A nanobody against Darcynin

The binder, a nanobody, covers a largely helical surface of Darcynin from Mesoterricola, along with neighbouring strands and loops. The structures and binding effects described here all come from computation, not from experiment.

Target sequence: MKYMVVMTMKFSSAWLAMPREQRNRFNETRLGPILGRYQERVRLRFFDAEAFRADVSDFVLFEFEDPKDYYFLMEELRDTELFTQDWITVKDLFLGIEGGYREFEKEMQHE

Starting binder: QVQLQESGGGLVQAGGSLRLSCAASGSIASNNLMGWYRQAPGKQRELLASIPSLLETEYADSVKDRFTISRDNAKNTVYLQINSLKPEDTAVYYCNSLRVGDRLSIESYWGQGTQVTVSS

Predicted starting complex, target first:
């Protein structure tokens, strides 16, 4: 069964005021290794939202088959400066199941 | 933007060594995290080692003492030295380039893989 988490978020003024070189270094040395470790288990897609909503700068889709993989990824991300220094603020977070009703119908038909 | 080609795999006896190479077309810029992964039959592809341009390498615990990742920016190439090989190391080995850009954009590119087979 395939799951999707949608996270809406906003980059803080602290992140935005940070020199680009420092942000790049963080992305390469802190986020990159974490995201690389999970990229085969949790697929992430980032979307720019600033032009469309005032209180959300970006949203992220997390696609996974095992909720444990998503949870462990979030624990590692939560330990980074993104969260410990409030460089981002999570605005909304919700979970969906892809094709859940279709799978239910298949089981009722004993396929 | 980046195309990757692995080489250096083959058949080797247990205890042996191989040096895998990953040639990249285009520049492997400082903001590209290069990594080596493997996938054994019926298993999920797993990260073995990664190397950022500026910082310490990272290894999976299972290979930490046996595998070494390195890069040669002049040759646009990343290497994986795999020593003391065991039959459980048999897999297709893949090179990956991951870039986390400004605004957290993610670009991930894979090579076609190179087979490593370790006989007992």
């Amino acid at each position: 069964m395939k799951y999707m988490v949608v996270m809406t978020m906003k980059f803080s003024s602290a992140w935005l005021a940070m020199p680009r070189e420092q942000r790049n270094r963080f992305n390469e040395t802190r986020l990159g290794p974490i995201l690389g470790r999970y990229q085969e288990r949790v697929r992430l897609r980032f979307f720019d939202a600033e032009a469309f909503r005032a209180d959300v700068s970006d949203f992220v889709l997390f696609e996974f088959e095992d909720p444990k993989d998503y949870y462990f990824l979030m624990e590692e991300l939560r330990d980074t400066e993104l969260f410990t220094q409030d460089w981002i603020t999570v605005k909304d977070l919700f979970l969906g199941i892809e094709g859940g009703y279709r799978e239910f119908e298949k089981e009722m038909q004993h396929e | 933007q980046v195309q990757l080609q692995e080489s250096g795999g083959g058949l080797v006896q247990a205890g042996g060594s191989l040096r895998l190479s990953c040639a990249a077309s285009g520049s492997i810029a400082s903001n590209n995290l290069m990594g080596w992964y493997r996938q054994a039959p019926g298993k999920q592809r797993e990260l073995l080692a990664s190397i950022p341009s500026l910082l310490e390498t990272e290894y999976a615990d299972s290979v930490k003492d046996r595998f070494t990742i390195s890069r040669d920016n002049a040759k646009n190439t990343v290497y994986l030295q795999i020593n003391s090989l065991k039959p459980e190391d048999t897999a297709v080995y893949y090179c990956n380039s991951l870039r986390v850009g400004d605004r957290l954009s993610i670009e991930s590119y894979w090579g076609q893989g190179t087979q490593v087979t370790v006989s007992s």

Numbering runs sequentially along each chain rather than following an antibody scheme. Every change is made in the binder, on the best design so far, and judged against that design.

Variant 1. What does L33Y + L98G + V100Y + R103N do? Leu33 in CDR1 lies on target Gly32 and Pro33. In CDR3, Leu98 meets target Gly32 and Leu35, Val100 meets Asn27, and Arg103 forms salt bridges with Asp48, Glu50 and Asp58. Result: Computed binding goes down sharply, with no reliable pose. Lost packing and lost charge pairing may both contribute.

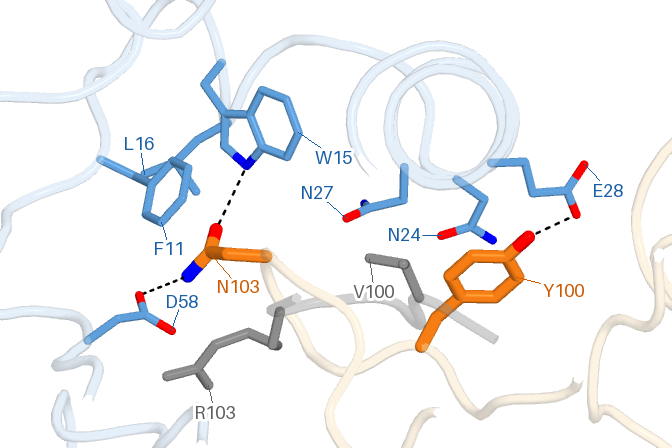
R103N and V100Y near target Phe11, Asn27 and Asp58, with old side chains gray, new ones orange and target residues blue. Each close-up shows one of several predicted models, with close polar atoms joined by dashes; the text counts only contacts that most of the models share.

Variant 2. How does N32S + V100H + L104M + I106V fare? Asn32 grazes target Glu28, Val100 touches Asn27, Leu104 packs against Phe11 and Phe46, and Ile106 against Leu35, Leu44 and Phe46. Result: The modelled interface deteriorates. His100 adds a hydrogen bond and Met104 also reaches target Met9 and Leu82, but the shorter Val106 loses Leu44, possibly leaving a hydrophobic gap.

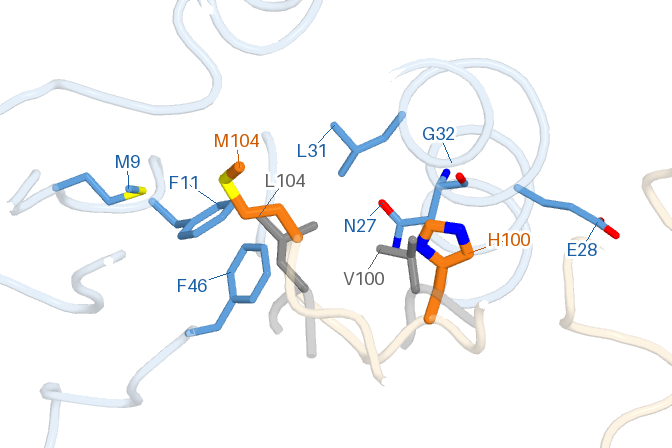
L104M and V100H beside target Met9, Phe11, Asn27 and Phe46.

Variant 3. What follows from N96H + L98R? Asn96 hydrogen-bonds to target Gln39, and Leu98 rests on Gly32 and Leu35. Result: The pair is predicted to destabilize the complex severely, leaving its pose uncertain. Arginine probably suits this nonpolar helix face poorly, though His96 may also interfere.

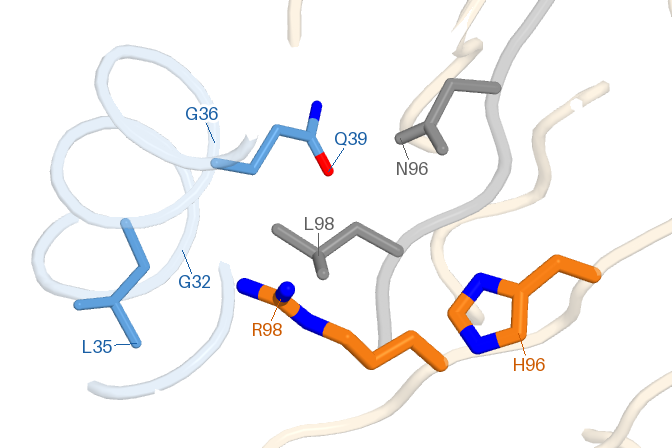
L98R and N96H by target Gly32, Leu35 and Gln39.

Variant 4. What about N31Y + L33G + E58H + L104M? Asn31 touches target Glu28, Leu33 covers Gly32 and Pro33, Glu58 in CDR2 pairs with Arg37, and Leu104 meets Phe11 and Phe46. Result: Computed binding goes down. Tyr31 and Met104 keep their partners, but Gly33 and His58 make no lasting contact, so lost packing and a lost salt bridge are likely costs.

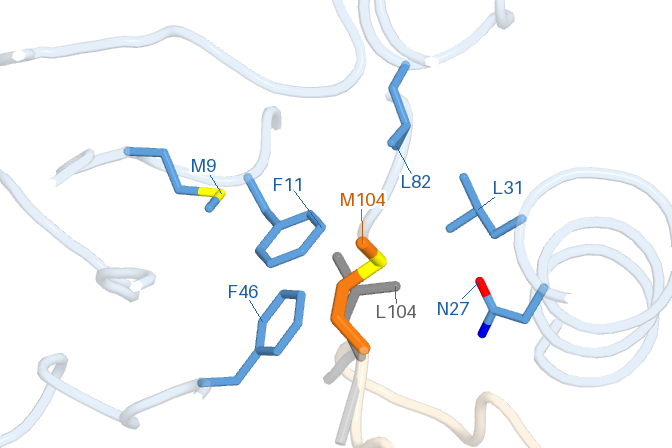
L104M among target Phe11, Leu31 and Phe46.

Variant 5. How does V100M + R103N + I106V + S108R compare? In CDR3, Val100 touches target Asn27, Arg103 the acidic cluster, Ile106 Leu35, Leu44 and Phe46, and Ser108 hydrogen-bonds to Gln39. Result: The modelled interface deteriorates greatly, and no dependable pose emerges. Disturbing polar and nonpolar anchors together may be the cause.

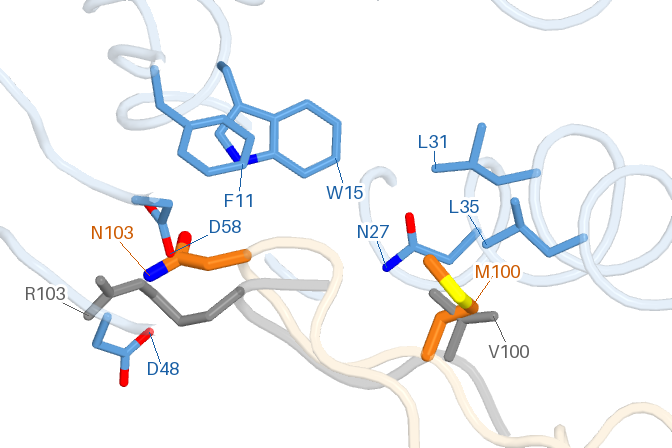
R103N and V100M near target Asn27, Asp48 and Asp58.

Variant 6. What happens with L104E + S108F? Leu104 sits against target Phe11 and Phe46, while Ser108 bonds to Gln39. Result: Computed binding goes down steeply, and the binder cannot be placed with confidence. Burying a carboxylate among aromatic rings is probably costly, and phenylalanine lacks serine's hydroxyl.

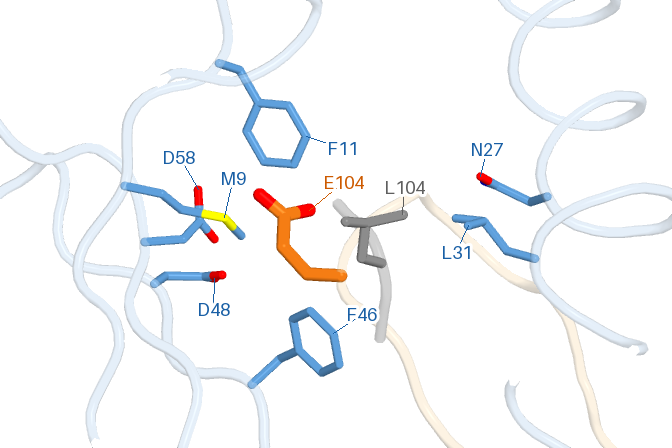
L104E laid onto the earlier design's pose, near target Phe11 and Phe46.

Variant 7. What does L104V + S108Y do at those same sites, facing the target's phenylalanines and Gln39? Result: It is predicted to destabilize the complex. Val104 keeps both rings and adds target Leu31, but Tyr108 only brushes Gln39 and Arg43. The lost hydrogen bond or the smaller hydrophobic side chain could be responsible.

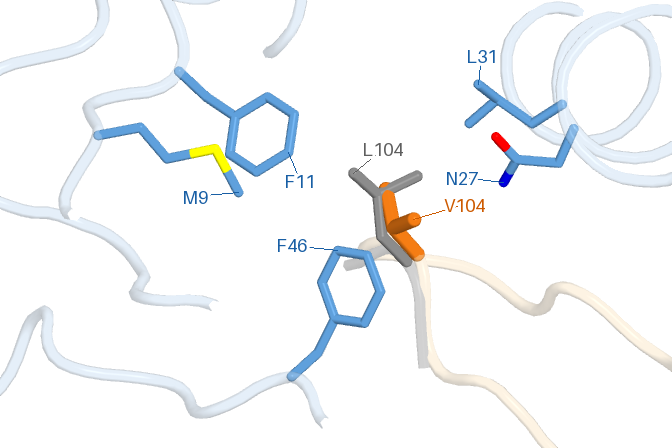
L104V beside target Phe11, Leu31 and Phe46.

Variant 8. How does N31K + V100Y + D102Y + L104V fare? Asn31 meets target Glu28, Val100 meets Asn27, Asp102 pairs with Arg23, and Leu104 contacts the phenylalanines. Result: The modelled interface deteriorates markedly, with no trustworthy pose. The bulky tyrosines may crowd CDR3 against the helix, but neither is tested alone.

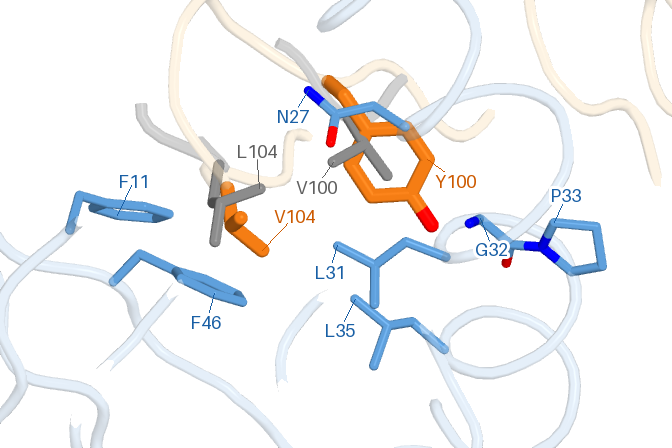
L104V and V100Y near target Phe11, Asn27, Leu31 and Phe46.

Variant 9. What comes of G101S + R103H + L104Y + S108K? Gly101 bonds through its backbone to target Asn27, Arg103 engages the acidic cluster, Leu104 the phenylalanines, and Ser108 Gln39. Result: Computed binding goes down a long way, and the pose is unresolved. Histidine, shorter and mostly neutral, is probably a poor substitute for arginine, though the other changes may matter too.

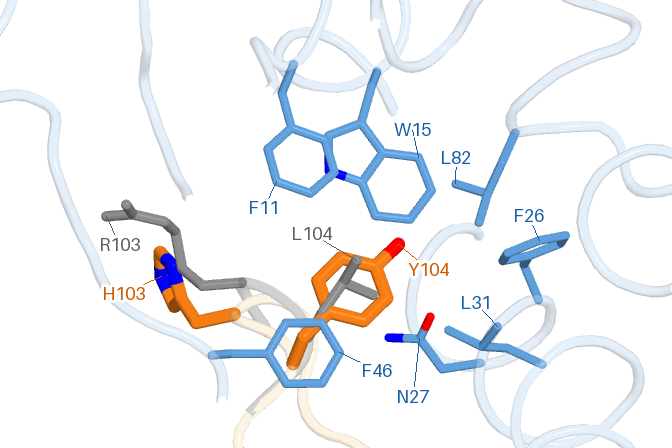
L104Y and R103H near target Phe11, Trp15 and Phe46.

Variant 10. What does N31H + P52T do? Asn31 lies against target Glu28, which Pro52 in CDR2 only skims. Result: The modelled interface improves greatly, and both changes are carried forward. His31 hydrogen-bonds to target Glu21 and Glu28 and packs against Asn24 and Arg25, while Thr52 settles on Glu28 and Thr29. Together they appear to fit this polar helix more closely.

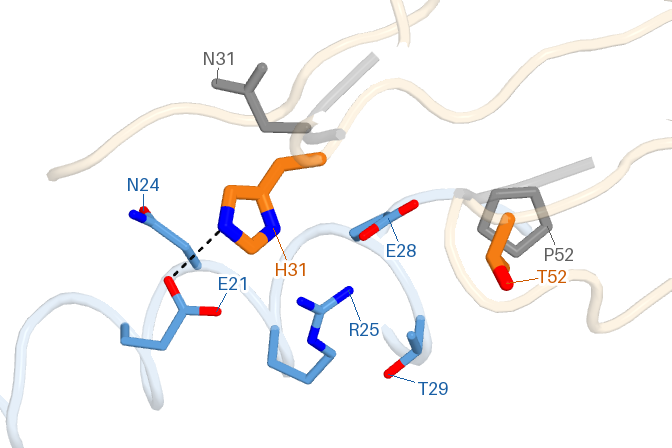
N31H and P52T along target Glu21, Arg25, Glu28 and Thr29.

Variant 11. What about T52F + V100I + G101R + D102I? Thr52 touches target Glu28 and Thr29, Val100 Asn27 and Leu35, and Gly101 Asn27, while Asp102 now pairs with Arg20 and Arg23. Result: The set is predicted to destabilize the complex strongly. Ile100 packs more widely and Arg101 keeps the backbone bond, but Phe52 shifts to target Pro33, Ile102 forfeits the salt bridges, and His31 loses Glu21. Extra packing seemingly cannot offset the lost polar contacts.

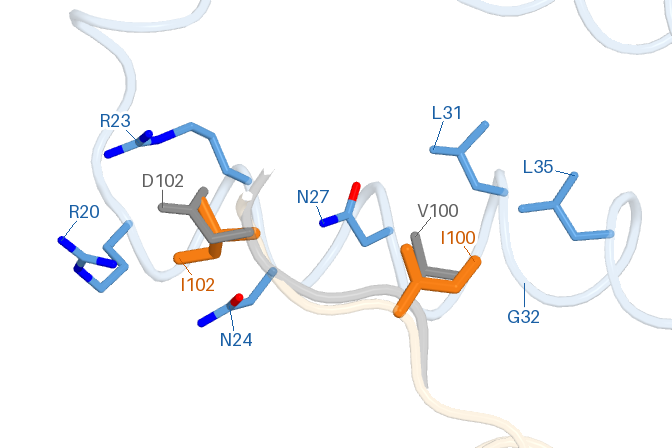
V100I and D102I by target Arg20, Arg23, Asn27 and Leu35.

Variant 12. How does S53V + L104I compare? Ser53 hydrogen-bonds to target Arg25 and Glu28, and Leu104 now contacts Phe11, Trp15, Phe46 and Leu82. Result: Computed binding holds about level, and neither change is kept. Val53 loses the hydrogen bonds, while Ile104 trades target Trp15 for Leu31. Isoleucine seems tolerated, though opposing effects could cancel.

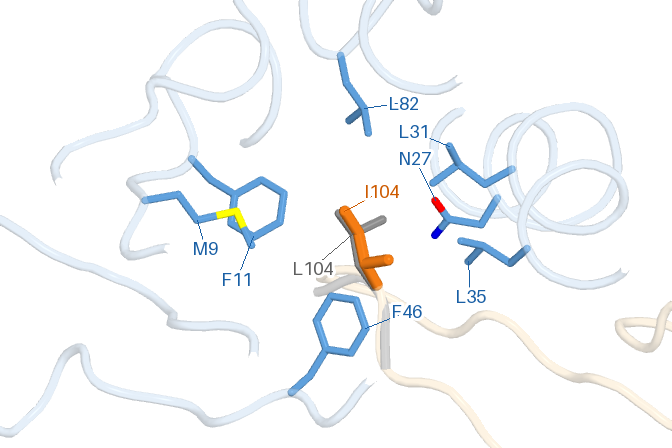
L104I among target Phe11, Leu31, Phe46 and Leu82.

Variant 13. What happens with S105E + I106L? Ser105 grazes target Phe46, and Ile106 packs against Leu35, Leu44 and Phe46. Result: The modelled interface is essentially unchanged, so the best design so far stands. Glu105 leans on target Phe46, and Leu106 keeps all of isoleucine's partners, probably because it matches its size and hydrophobicity.

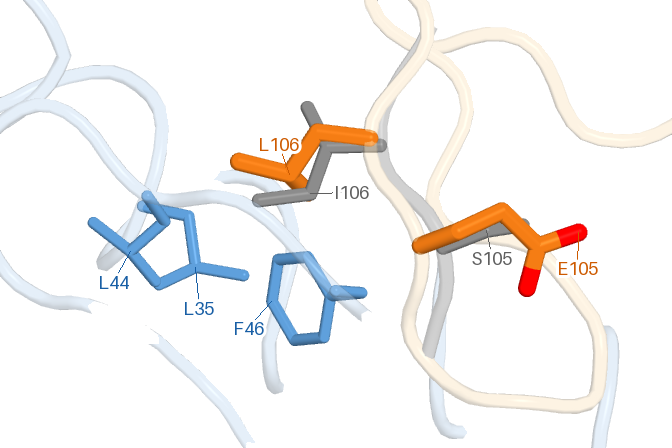
I106L and S105E against target Leu35, Leu44 and Phe46.

Variant 14. What does L54I + R99Y + G101N + D102P do? Leu54 touches target Arg25, Arg99 has no lasting partner, Gly101 bonds to Asn27, and Asp102 pairs with Arg20 and Arg23. Result: Computed binding goes up, and all these changes are carried forward. Ile54 and Asn101 preserve the old contacts, and Tyr99 hydrogen-bonds to target Asn24. Pro102 gives up the salt bridges but packs against target Arg20, Arg23 and Asn24, with backbone hydrogen bonds to Trp15 and Arg23. Proline may brace the loop, though its share is not isolated.

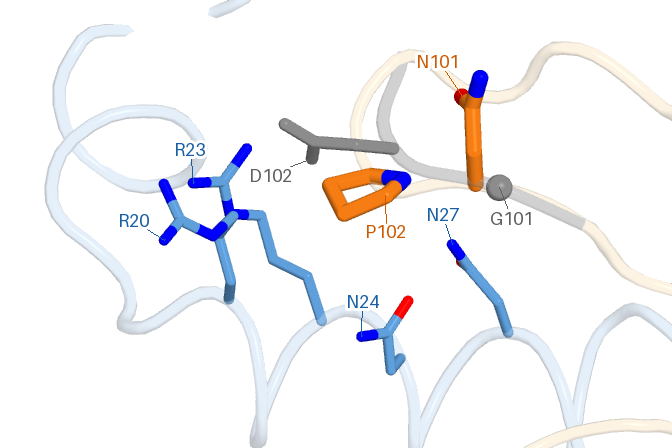
D102P and G101N beside target Arg20, Arg23, Asn24 and Asn27.

Variant 15. How does S30D + T52F + R103N + L104D fare? Ser30 skims target Glu28, Thr52 contacts Glu28 and Thr29, Arg103 pairs with Glu50 and Asp58, and Leu104 fills the aromatic patch. Result: The modelled interface deteriorates. Phe52 keeps its partners and Asn103 bonds to target Trp15, but the salt bridges vanish and Asp104 hardly reaches Phe46. Weakening both CDR3 anchors is the likely cost.

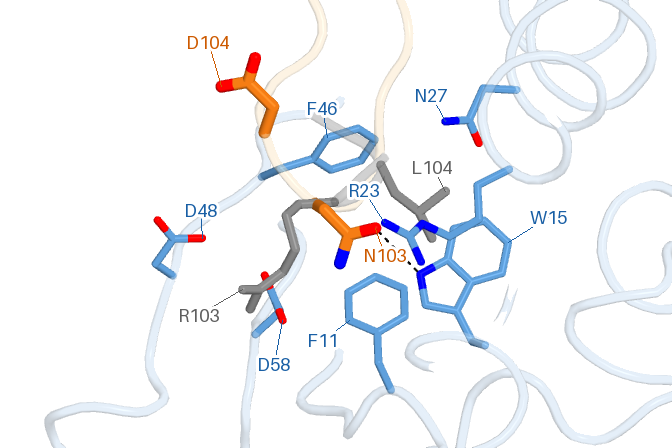
R103N and L104D near target Phe11, Trp15, Phe46 and Asp58.

Variant 16. What follows from S30K + N32S, where both CDR1 residues only brush target Glu28? Result: The pair is predicted to leave the complex about as stable, and is not kept. Lys30 finds no lasting partner and Ser32 stays marginal, suggesting that these positions contribute little.

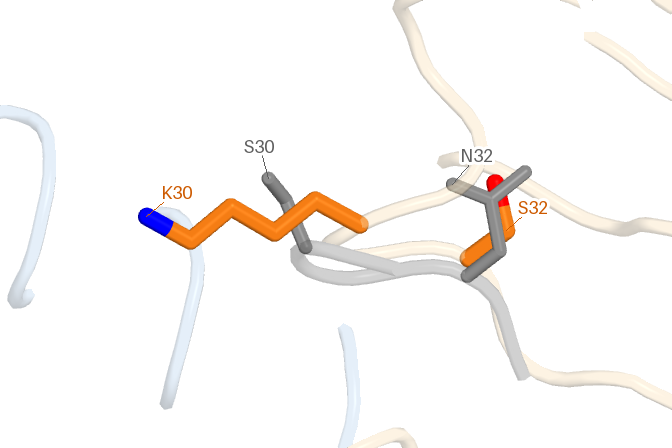
S30K and N32S, with no target residue near enough to draw.

Variant 17. What about H31N + N32A? His31 bonds to target Glu21 and Glu28, and Asn32 grazes Glu28. Result: Computed binding stays much the same, and neither change is adopted. Asn31 retains only packing on target Asn24, and Ala32 remains peripheral. The contacts do not explain this tolerance, which cautions against crediting histidine alone for variant 10.

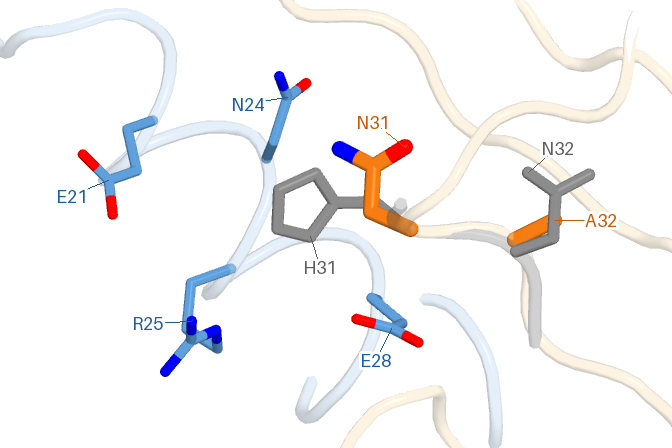
H31N and N32A near target Glu21, Asn24, Arg25 and Glu28.

The best design overall is variant 14, carrying N31H + P52T + L54I + R99Y + G101N + D102P. Its modelled interface is confident and greatly improved over the start.

Final binder: QVQLQESGGGLVQAGGSLRLSCAASGSIASHNLMGWYRQAPGKQRELLASITSILETEYADSVKDRFTISRDNAKNTVYLQINSLKPEDTAVYYCNSLYVNPRLSIESYWGQGTQVTVSS

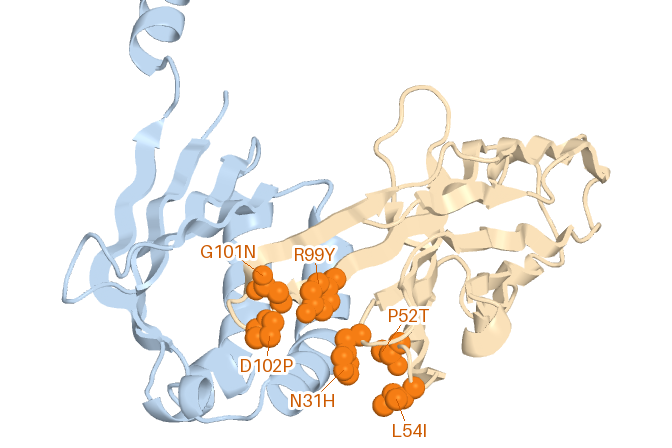
The final complex, target pale blue and binder pale orange, with side chains that differ from the start as orange spheres.

What does this target want from a binder? The predictions favor leucine or isoleucine at binder positions 104 and 106, against the target's hydrophobic patch around Phe11 and Phe46, with Arg103 reaching the nearby acidic residues. Along the target's helical face, they favor binder Leu33 and Leu98 over Gly32, Glu58 opposite Arg37, and small polar Asn96 and Ser108 at Gln39. The computed gains come from binder His31 with Thr52, and from the group containing Tyr99 and Pro102, all facing the target between Trp15 and Thr29. Binder positions 30 and 32 look permissive.

The predictions argue against acidic residues at binder position 104, bulky ones at 108, phenylalanine at 52, and replacing Leu98 or Arg103. Because changes always come in groups, these preferences remain inferences.